# Mutating a helical minibinder against an Alteromonadaceae STAS/SEC14 domain protein

The starting design was a 63-residue minibinder that laid its first and third helices against a STAS/SEC14 domain-containing protein from Alteromonadaceae, at a site made mostly of loops.

Target sequence: MKIFSNPNAKLKSKYGQYQIAVLGSIVGVSAEGMADAAAIERYARDMMDVINSFDGDRWAFLGFLHGSALLTKAGEAELQRSIEWRAKHGMKLGALVIGDTTVQPIVRAQFQRIYDKAGLELGIFTNEEDAIEWLNEKGFES

Starting binder sequence: MPATREERQRLAALAYERMDRLSPPEQRGFLDEIERRYGGSVRELREVVEFLLAIAEEEERRR

Predicted complex (target, then binder):
Amino acid sequence: MKIFSNPNAKLKSKYGQYQIAVLGSIVGVSAEGMADAAAIERYARDMMDVINSFDGDRWAFLGFLHGSALLTKAGEAELQRSIEWRAKHGMKLGALVIGDTTVQPIVRAQFQRIYDKAGLELGIFTNEEDAIEWLNEKGFES
Amino acid sequence: MPATREERQRLAALAYERMDRLSPPEQRGFLDEIERRYGGSVRELREVVEFLLAIAEEEERRR
């Protein structure tokens, strides 16, 4: 995950951590751990700052979800608001790389609901190479 | 006896579904029963449920 060698933002908390980086037309996030509404609010503000400093024409999201990346119901609602904002500010679709965890079916459903409601296409992958290839096929490059 | 991967995922879905219906002590009782049956193979499930309970308890304190 060399995209995160020089992250544009990062945070650690007792429940999880994330890094945000931009490379070309891809905005990447590496996140570990579970998130409640407060964690997502902090993440959403950092994402807004990154996106506002970005040209904002069109971009794709690339997310690496490590560990049990479960959202509370309030966290899901907060992420929903953030993703809807991102859709209005240049986000065209997203790719998620997720691990085989005990909560994976729940996490897949959470993100699928979010993307469906925001009107955005979502691709879910088990490795970085497949996710990046898919983004390239969709017209987004690092 | 160890839970399979599919059993762990099914149990996690059940636990997540039940979070709205059970009090924290009832949820811990459900989790204790699962651990008695499956032992350490459900450690990740324990971590998930304890996270959800901690958030619920924190929300109760903020009321």

On binder helix 1, R5 formed a salt bridge with target D100, while Q9 and A12 met the same loop around T102. Binder Y16 lay among target L70, K73 and I106, and binder D20 paired with the charge of K73. On helix 3, E44 hydrogen-bonded to target S68 and T102. Beyond it, V48, F51, L52 and I55 formed a nonpolar stripe facing a target surface that included Y15, M34, L70 and T72.

Every structure and every effect of a mutation described here was predicted by computer, not measured. Each variant was compared with the current lead, initially the starting design.

## Q9N

Q9N was predicted to weaken binding greatly. Binder Q9 had hydrogen-bonded to the backbone of target T101 and rested against T102 and P105. Asparagine keeps the amide but is one methylene shorter, so it may have fallen short of that backbone. The model could not place the variant reliably, leaving its contacts unknown.

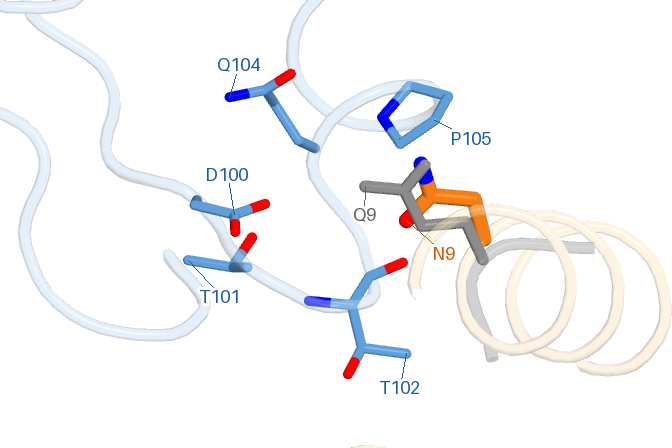
Q9N beside target T101, T102 and P105, with the old side chain in gray, the new one in orange and target residues in blue. In every panel, a dashed line is a polar contact in that particular model; the description keeps to bonds found in a majority of the models.

## Y16L/E47R/A54T

The calculation strongly disfavored Y16L/E47R/A54T, and no dependable binding arrangement emerged. Binder Y16 had supplied both a broad ring surface and hydrogen bonds to target Q110 and the L71 backbone, bonds that a leucine side chain cannot make. Binder E47 and A54 had only grazed target M34 and Y15, respectively. Losing the tyrosine was therefore the likeliest cause, although the three mutations were not separated.

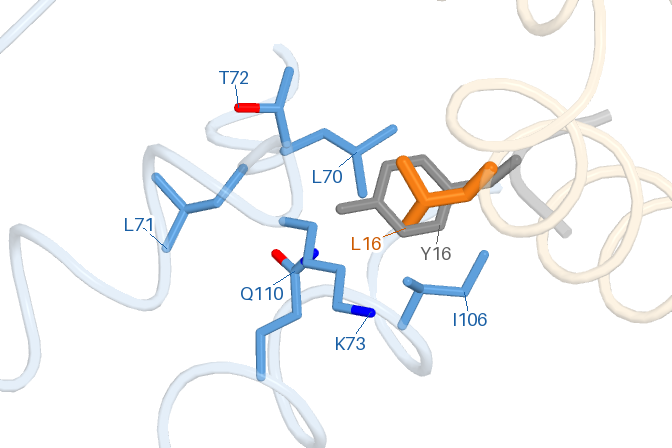
Y16L among target L70, L71, K73, I106 and Q110.

## I55F

By the model, I55F made the design less likely to bind. Binder I55 had sat against target D36 and T72. A long, rigid phenyl ring may fit poorly beside these small polar residues, though the variant's position was too uncertain to show a clash.

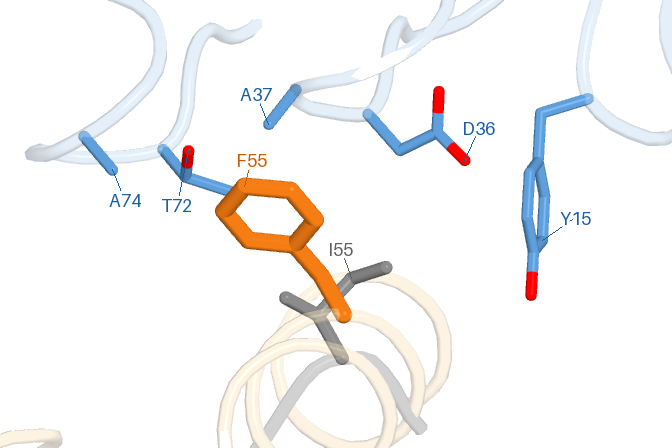
I55F near target Y15, D36 and T72.

## Q9R/E44A/L52W

Q9R/E44A/L52W was much less likely to bind, according to the model, which found no convincing placement for it. Alanine removed the carboxylate through which binder E44 had bonded to target S68 and T102. Tryptophan added bulk where binder L52 had met target L70, and arginine put a longer, charged side chain by target T101. Any of these could have contributed.

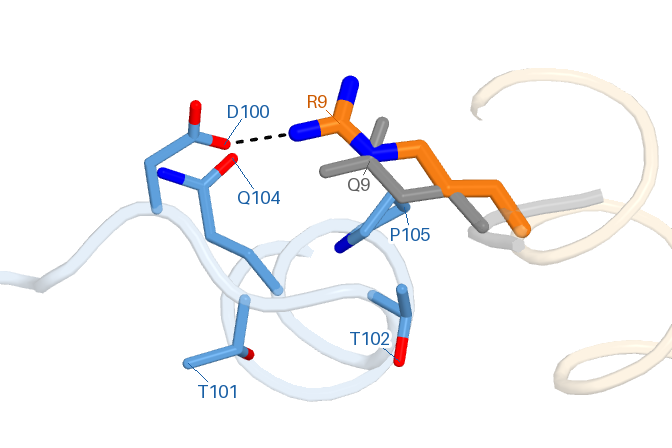
Q9R beside target D100, T101, T102 and P105.

## A12L

A12L brought a large predicted loss of binding. The methyl group of binder A12 had lain directly against target T102. The new contacts could not be established, but leucine's three extra carbons plausibly held helix 1 away from a loop it had approached closely.

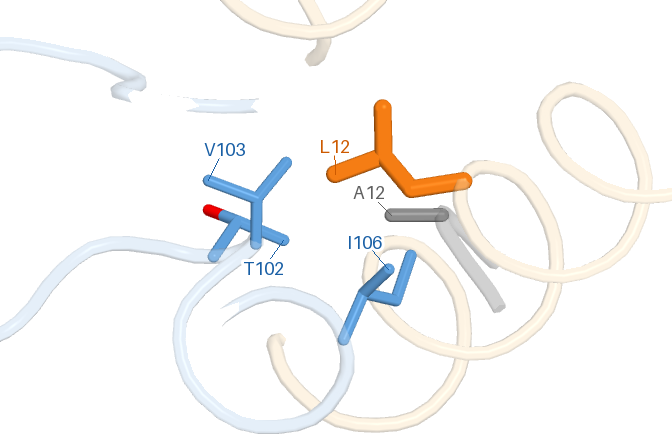
A12L facing target T102, V103 and I106.

## L52W

L52W alone was disfavored by the calculation. Binder L52 had made a leucine-to-leucine contact with target L70, and with tryptophan the complex became poorly defined. The indole was probably too large for the space. The penalty was smaller than for Q9R/E44A/L52W, suggesting that at least one of the other mutations had added to that loss.

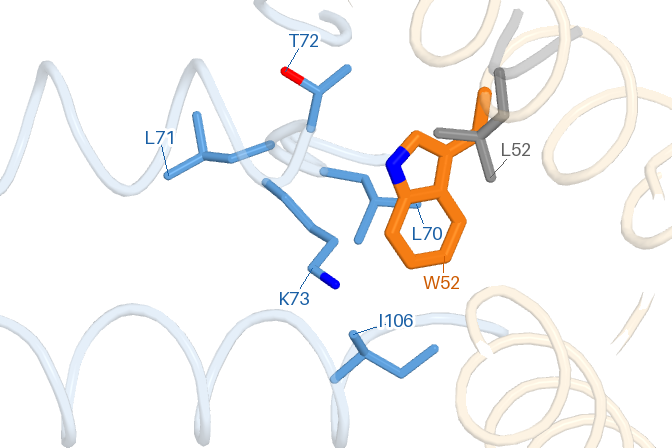
L52W near target L70, T72 and I106.

## R5M/Y16A/I55F

Predicted binding weakened sharply with R5M/Y16A/I55F. Methionine could not keep the salt bridge from binder R5 to target D100, alanine removed the ring and hydroxyl of binder Y16, and I55F had already been disfavored alone. With no trustworthy structure, the loss could not be divided among them.

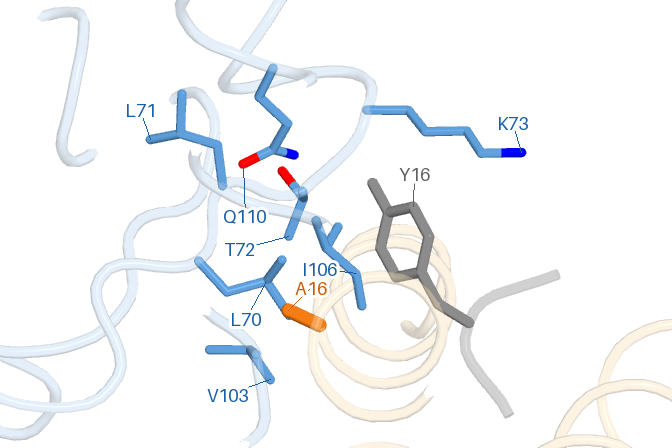
Y16A near target L70, K73, I106 and Q110, with the variant overlaid on the earlier design's pose.

## R5E/F51M/I55N

R5E/F51M/I55N was heavily disfavored by the calculation, and its placement was unresolved. Glutamate put a negative charge where binder R5 had paired with target D100. Flexible methionine replaced the binder ring that had touched target Y15, M34, A35 and T72, and asparagine made the end of the nonpolar stripe polar. Each was a plausible cost, but none was isolated.

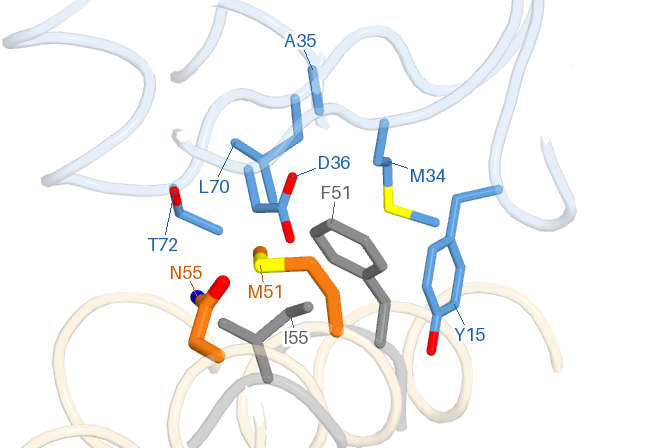
F51M and I55N near target Y15, M34, D36 and T72, with the variant superimposed on the earlier design's pose.

## G29R

G29R was predicted to strengthen binding, and this variant became the current lead. Position 29 lay on binder helix 2, where neither residue made a consistent contact with the target. Elsewhere, binder E58 came near target D36, a like-charge pairing that would not be expected to help. The contacts thus did not explain the gain. One possibility is that arginine, a much better helix former than glycine, steadied the binder's fold.

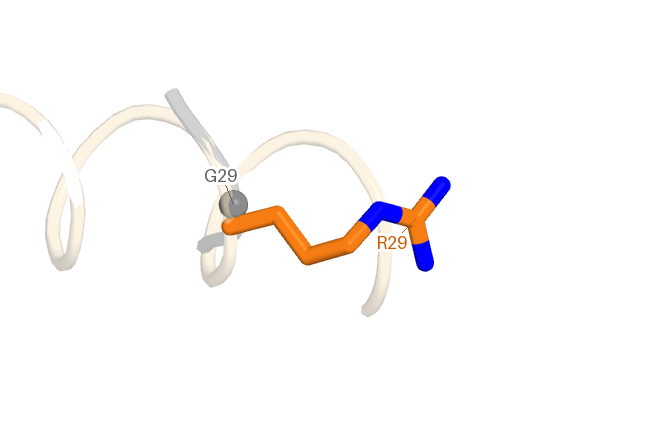
G29R on the binder, with no target residue near enough to be drawn.

## F51V

Adding F51V to the current lead made binding far less likely in the model. In the starting design, binder F51 had spanned target Y15, M34, A35 and T72, linking separate loops. The valine variant had no reliable bound structure, but so small a side chain probably could not cover that surface.

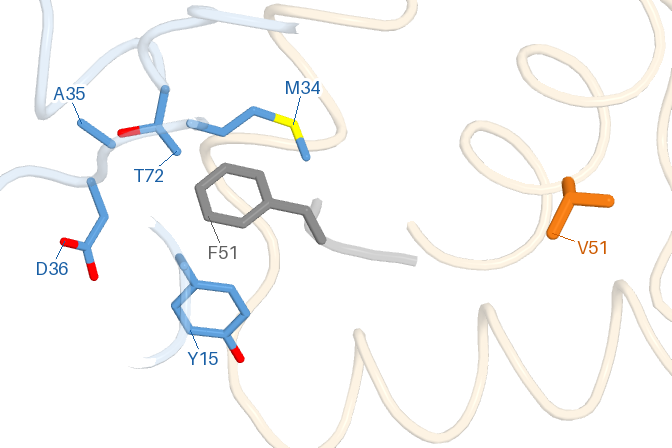
F51V near target Y15, M34, A35 and T72, with the variant laid over the earlier design's pose.

## M19A

The calculation favored M19A, which joined G29R in the current lead. Although position 19 lay on binder helix 1 next to D20, neither methionine nor alanine engaged the target persistently. Alanine may have stabilized the helix or altered how the helices fitted together, but the contacts offered no explanation.

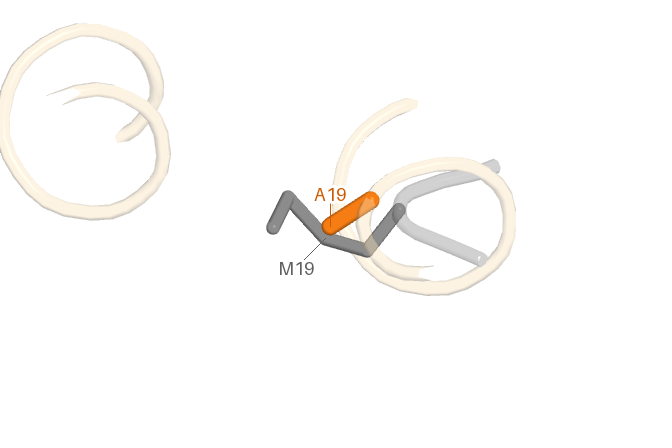
M19A on the binder, with no target residue close enough to show.

## Q27M

Q27M left predicted binding essentially unchanged and was not kept. Both side chains at this position on binder helix 2 lacked a lasting contact with the target, consistent with the neutral result.

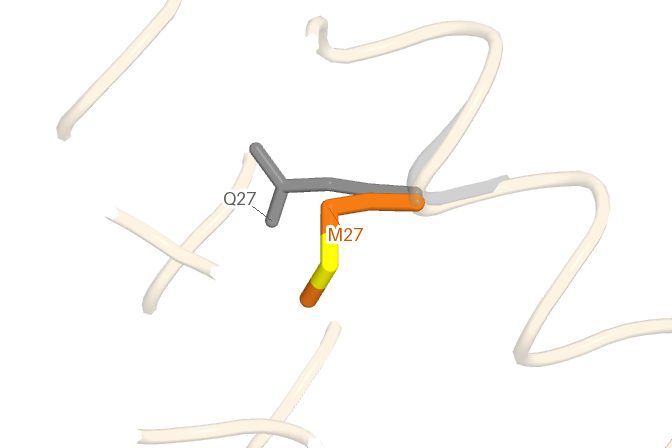
Q27M on the binder, with no target residue within drawing range.

## R5Y/Q9F/Y16M

R5Y/Q9F/Y16M was predicted to weaken binding severely, and the binder's position became uncertain. The mutations removed the charge that paired with target D100, the amide that bonded to the T101 backbone, and the tyrosine that now bonded to the K73 backbone as well as to L71 and Q110. Together they suggested that hydrophobic bulk could not replace the polar contacts of helix 1.

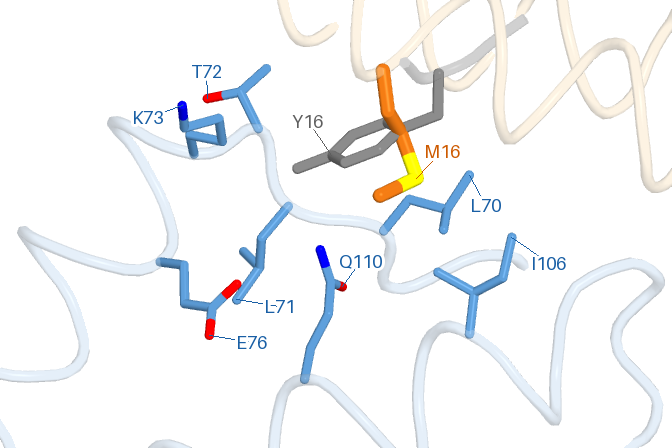
Y16M among target L70, L71, K73, I106 and Q110.

## E44D

With E44D, the model judged the design much less likely to bind. In the current lead, binder E44 lay against target T101 and T102 and hydrogen-bonded to S68 and to both the side chain and backbone of T102. Aspartate kept only the bond to the T102 side chain. Binder V48 also lost its contact with target M34, while binder I55 gained one with T72. Because the charge was unchanged, shorter reach was the likely problem.

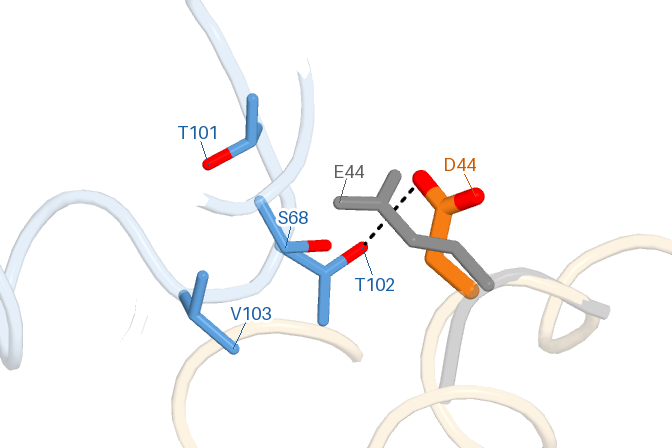
E44D beside target S68, T101, T102 and V103.

## I55V

I55V was about neutral in the calculation, so the current lead stayed as it was. Binder I55 touched only target D36 in that design, whereas valine touched both D36 and T72. The site appeared to accept either β-branched side chain more readily than the phenylalanine tried earlier.

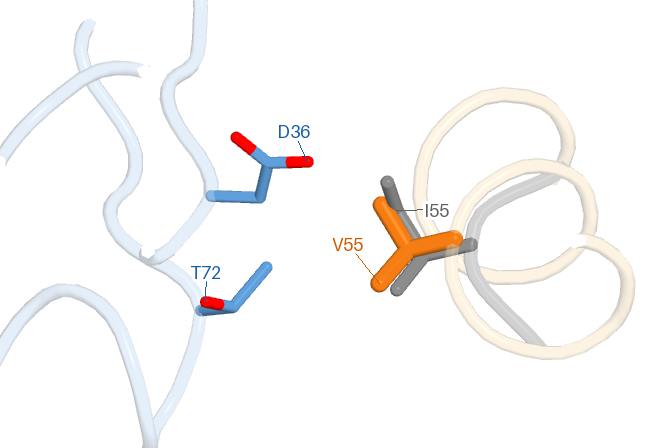
I55V beside target D36 and T72.

## Q9R/R46K/I55V

Q9R/R46K/I55V was more likely to bind, by the model, and all three mutations were carried forward. Binder R9 preserved glutamine's hydrogen bond to the target T101 backbone and its contacts with T102 and P105, and added a salt bridge to D100. Binder V55 met target D36 and T72, while position 46 had no regular target partner before or after. Elsewhere, binder E17 gained a backbone hydrogen bond with target K73, binder Y16 lost its bond to the K73 backbone, and binder A12 lost contact with T102.

Since I55V alone had been neutral, the new salt bridge was an appealing explanation, but Q9R was never tested alone. Its presence here also suggested that the failure of Q9R/E44A/L52W had owed more to the other two mutations.

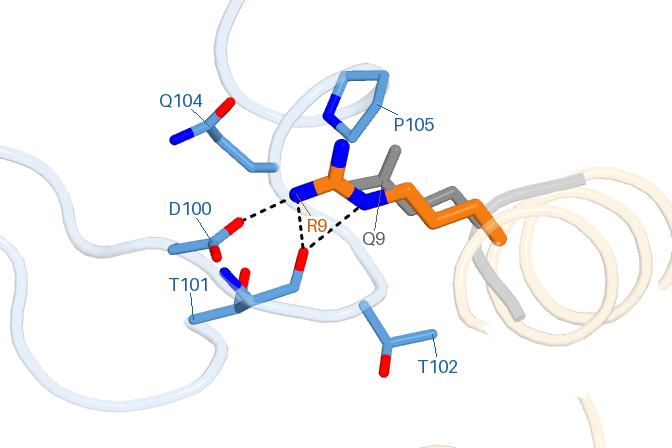
Q9R alongside target D100, T101, T102 and P105.

## The final design and what the target wants

The best design carried Q9R/M19A/G29R/R46K/I55V. The calculation favored it strongly over the starting design and modelled its interface with confidence.

Final binder sequence: MPATREERRRLAALAYERADRLSPPEQRRFLDEIERRYGGSVRELKEVVEFLLAVAEEEERRR

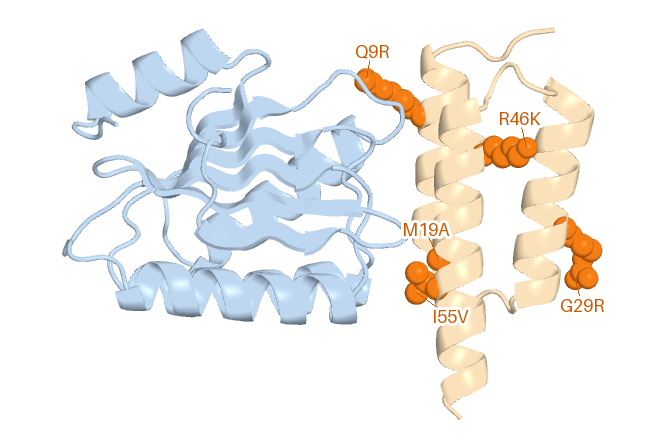
The whole final complex, with the target in pale blue, the binder in pale orange and side chains that differ from the start as orange spheres.

The predictions favored long polar side chains facing the target's D100–T102 loop: arginines at binder positions 5 and 9 to pair with D100, and glutamate at 44 to hydrogen-bond with T102. They also favored keeping two aromatic residues on the binder. F51 covered the target surface around Y15 and M34, while Y16, changed only in combinations, joined ring contacts with hydrogen bonds to target L71 and Q110. Nearby, the acidic binder D20 complemented target K73.

Around these positions, the predictions preferred modest nonpolar side chains on the binder: alanine at 12, leucine at 52, and valine or isoleucine at 55. Binder A19 and R29 were favored without directly engaging the target. The changes to avoid, by the model, were shortening the side chains at 9, 44 or 51, adding bulk at 12, 52 or 55, and trading the polar contacts of helix 1 for hydrophobic ones.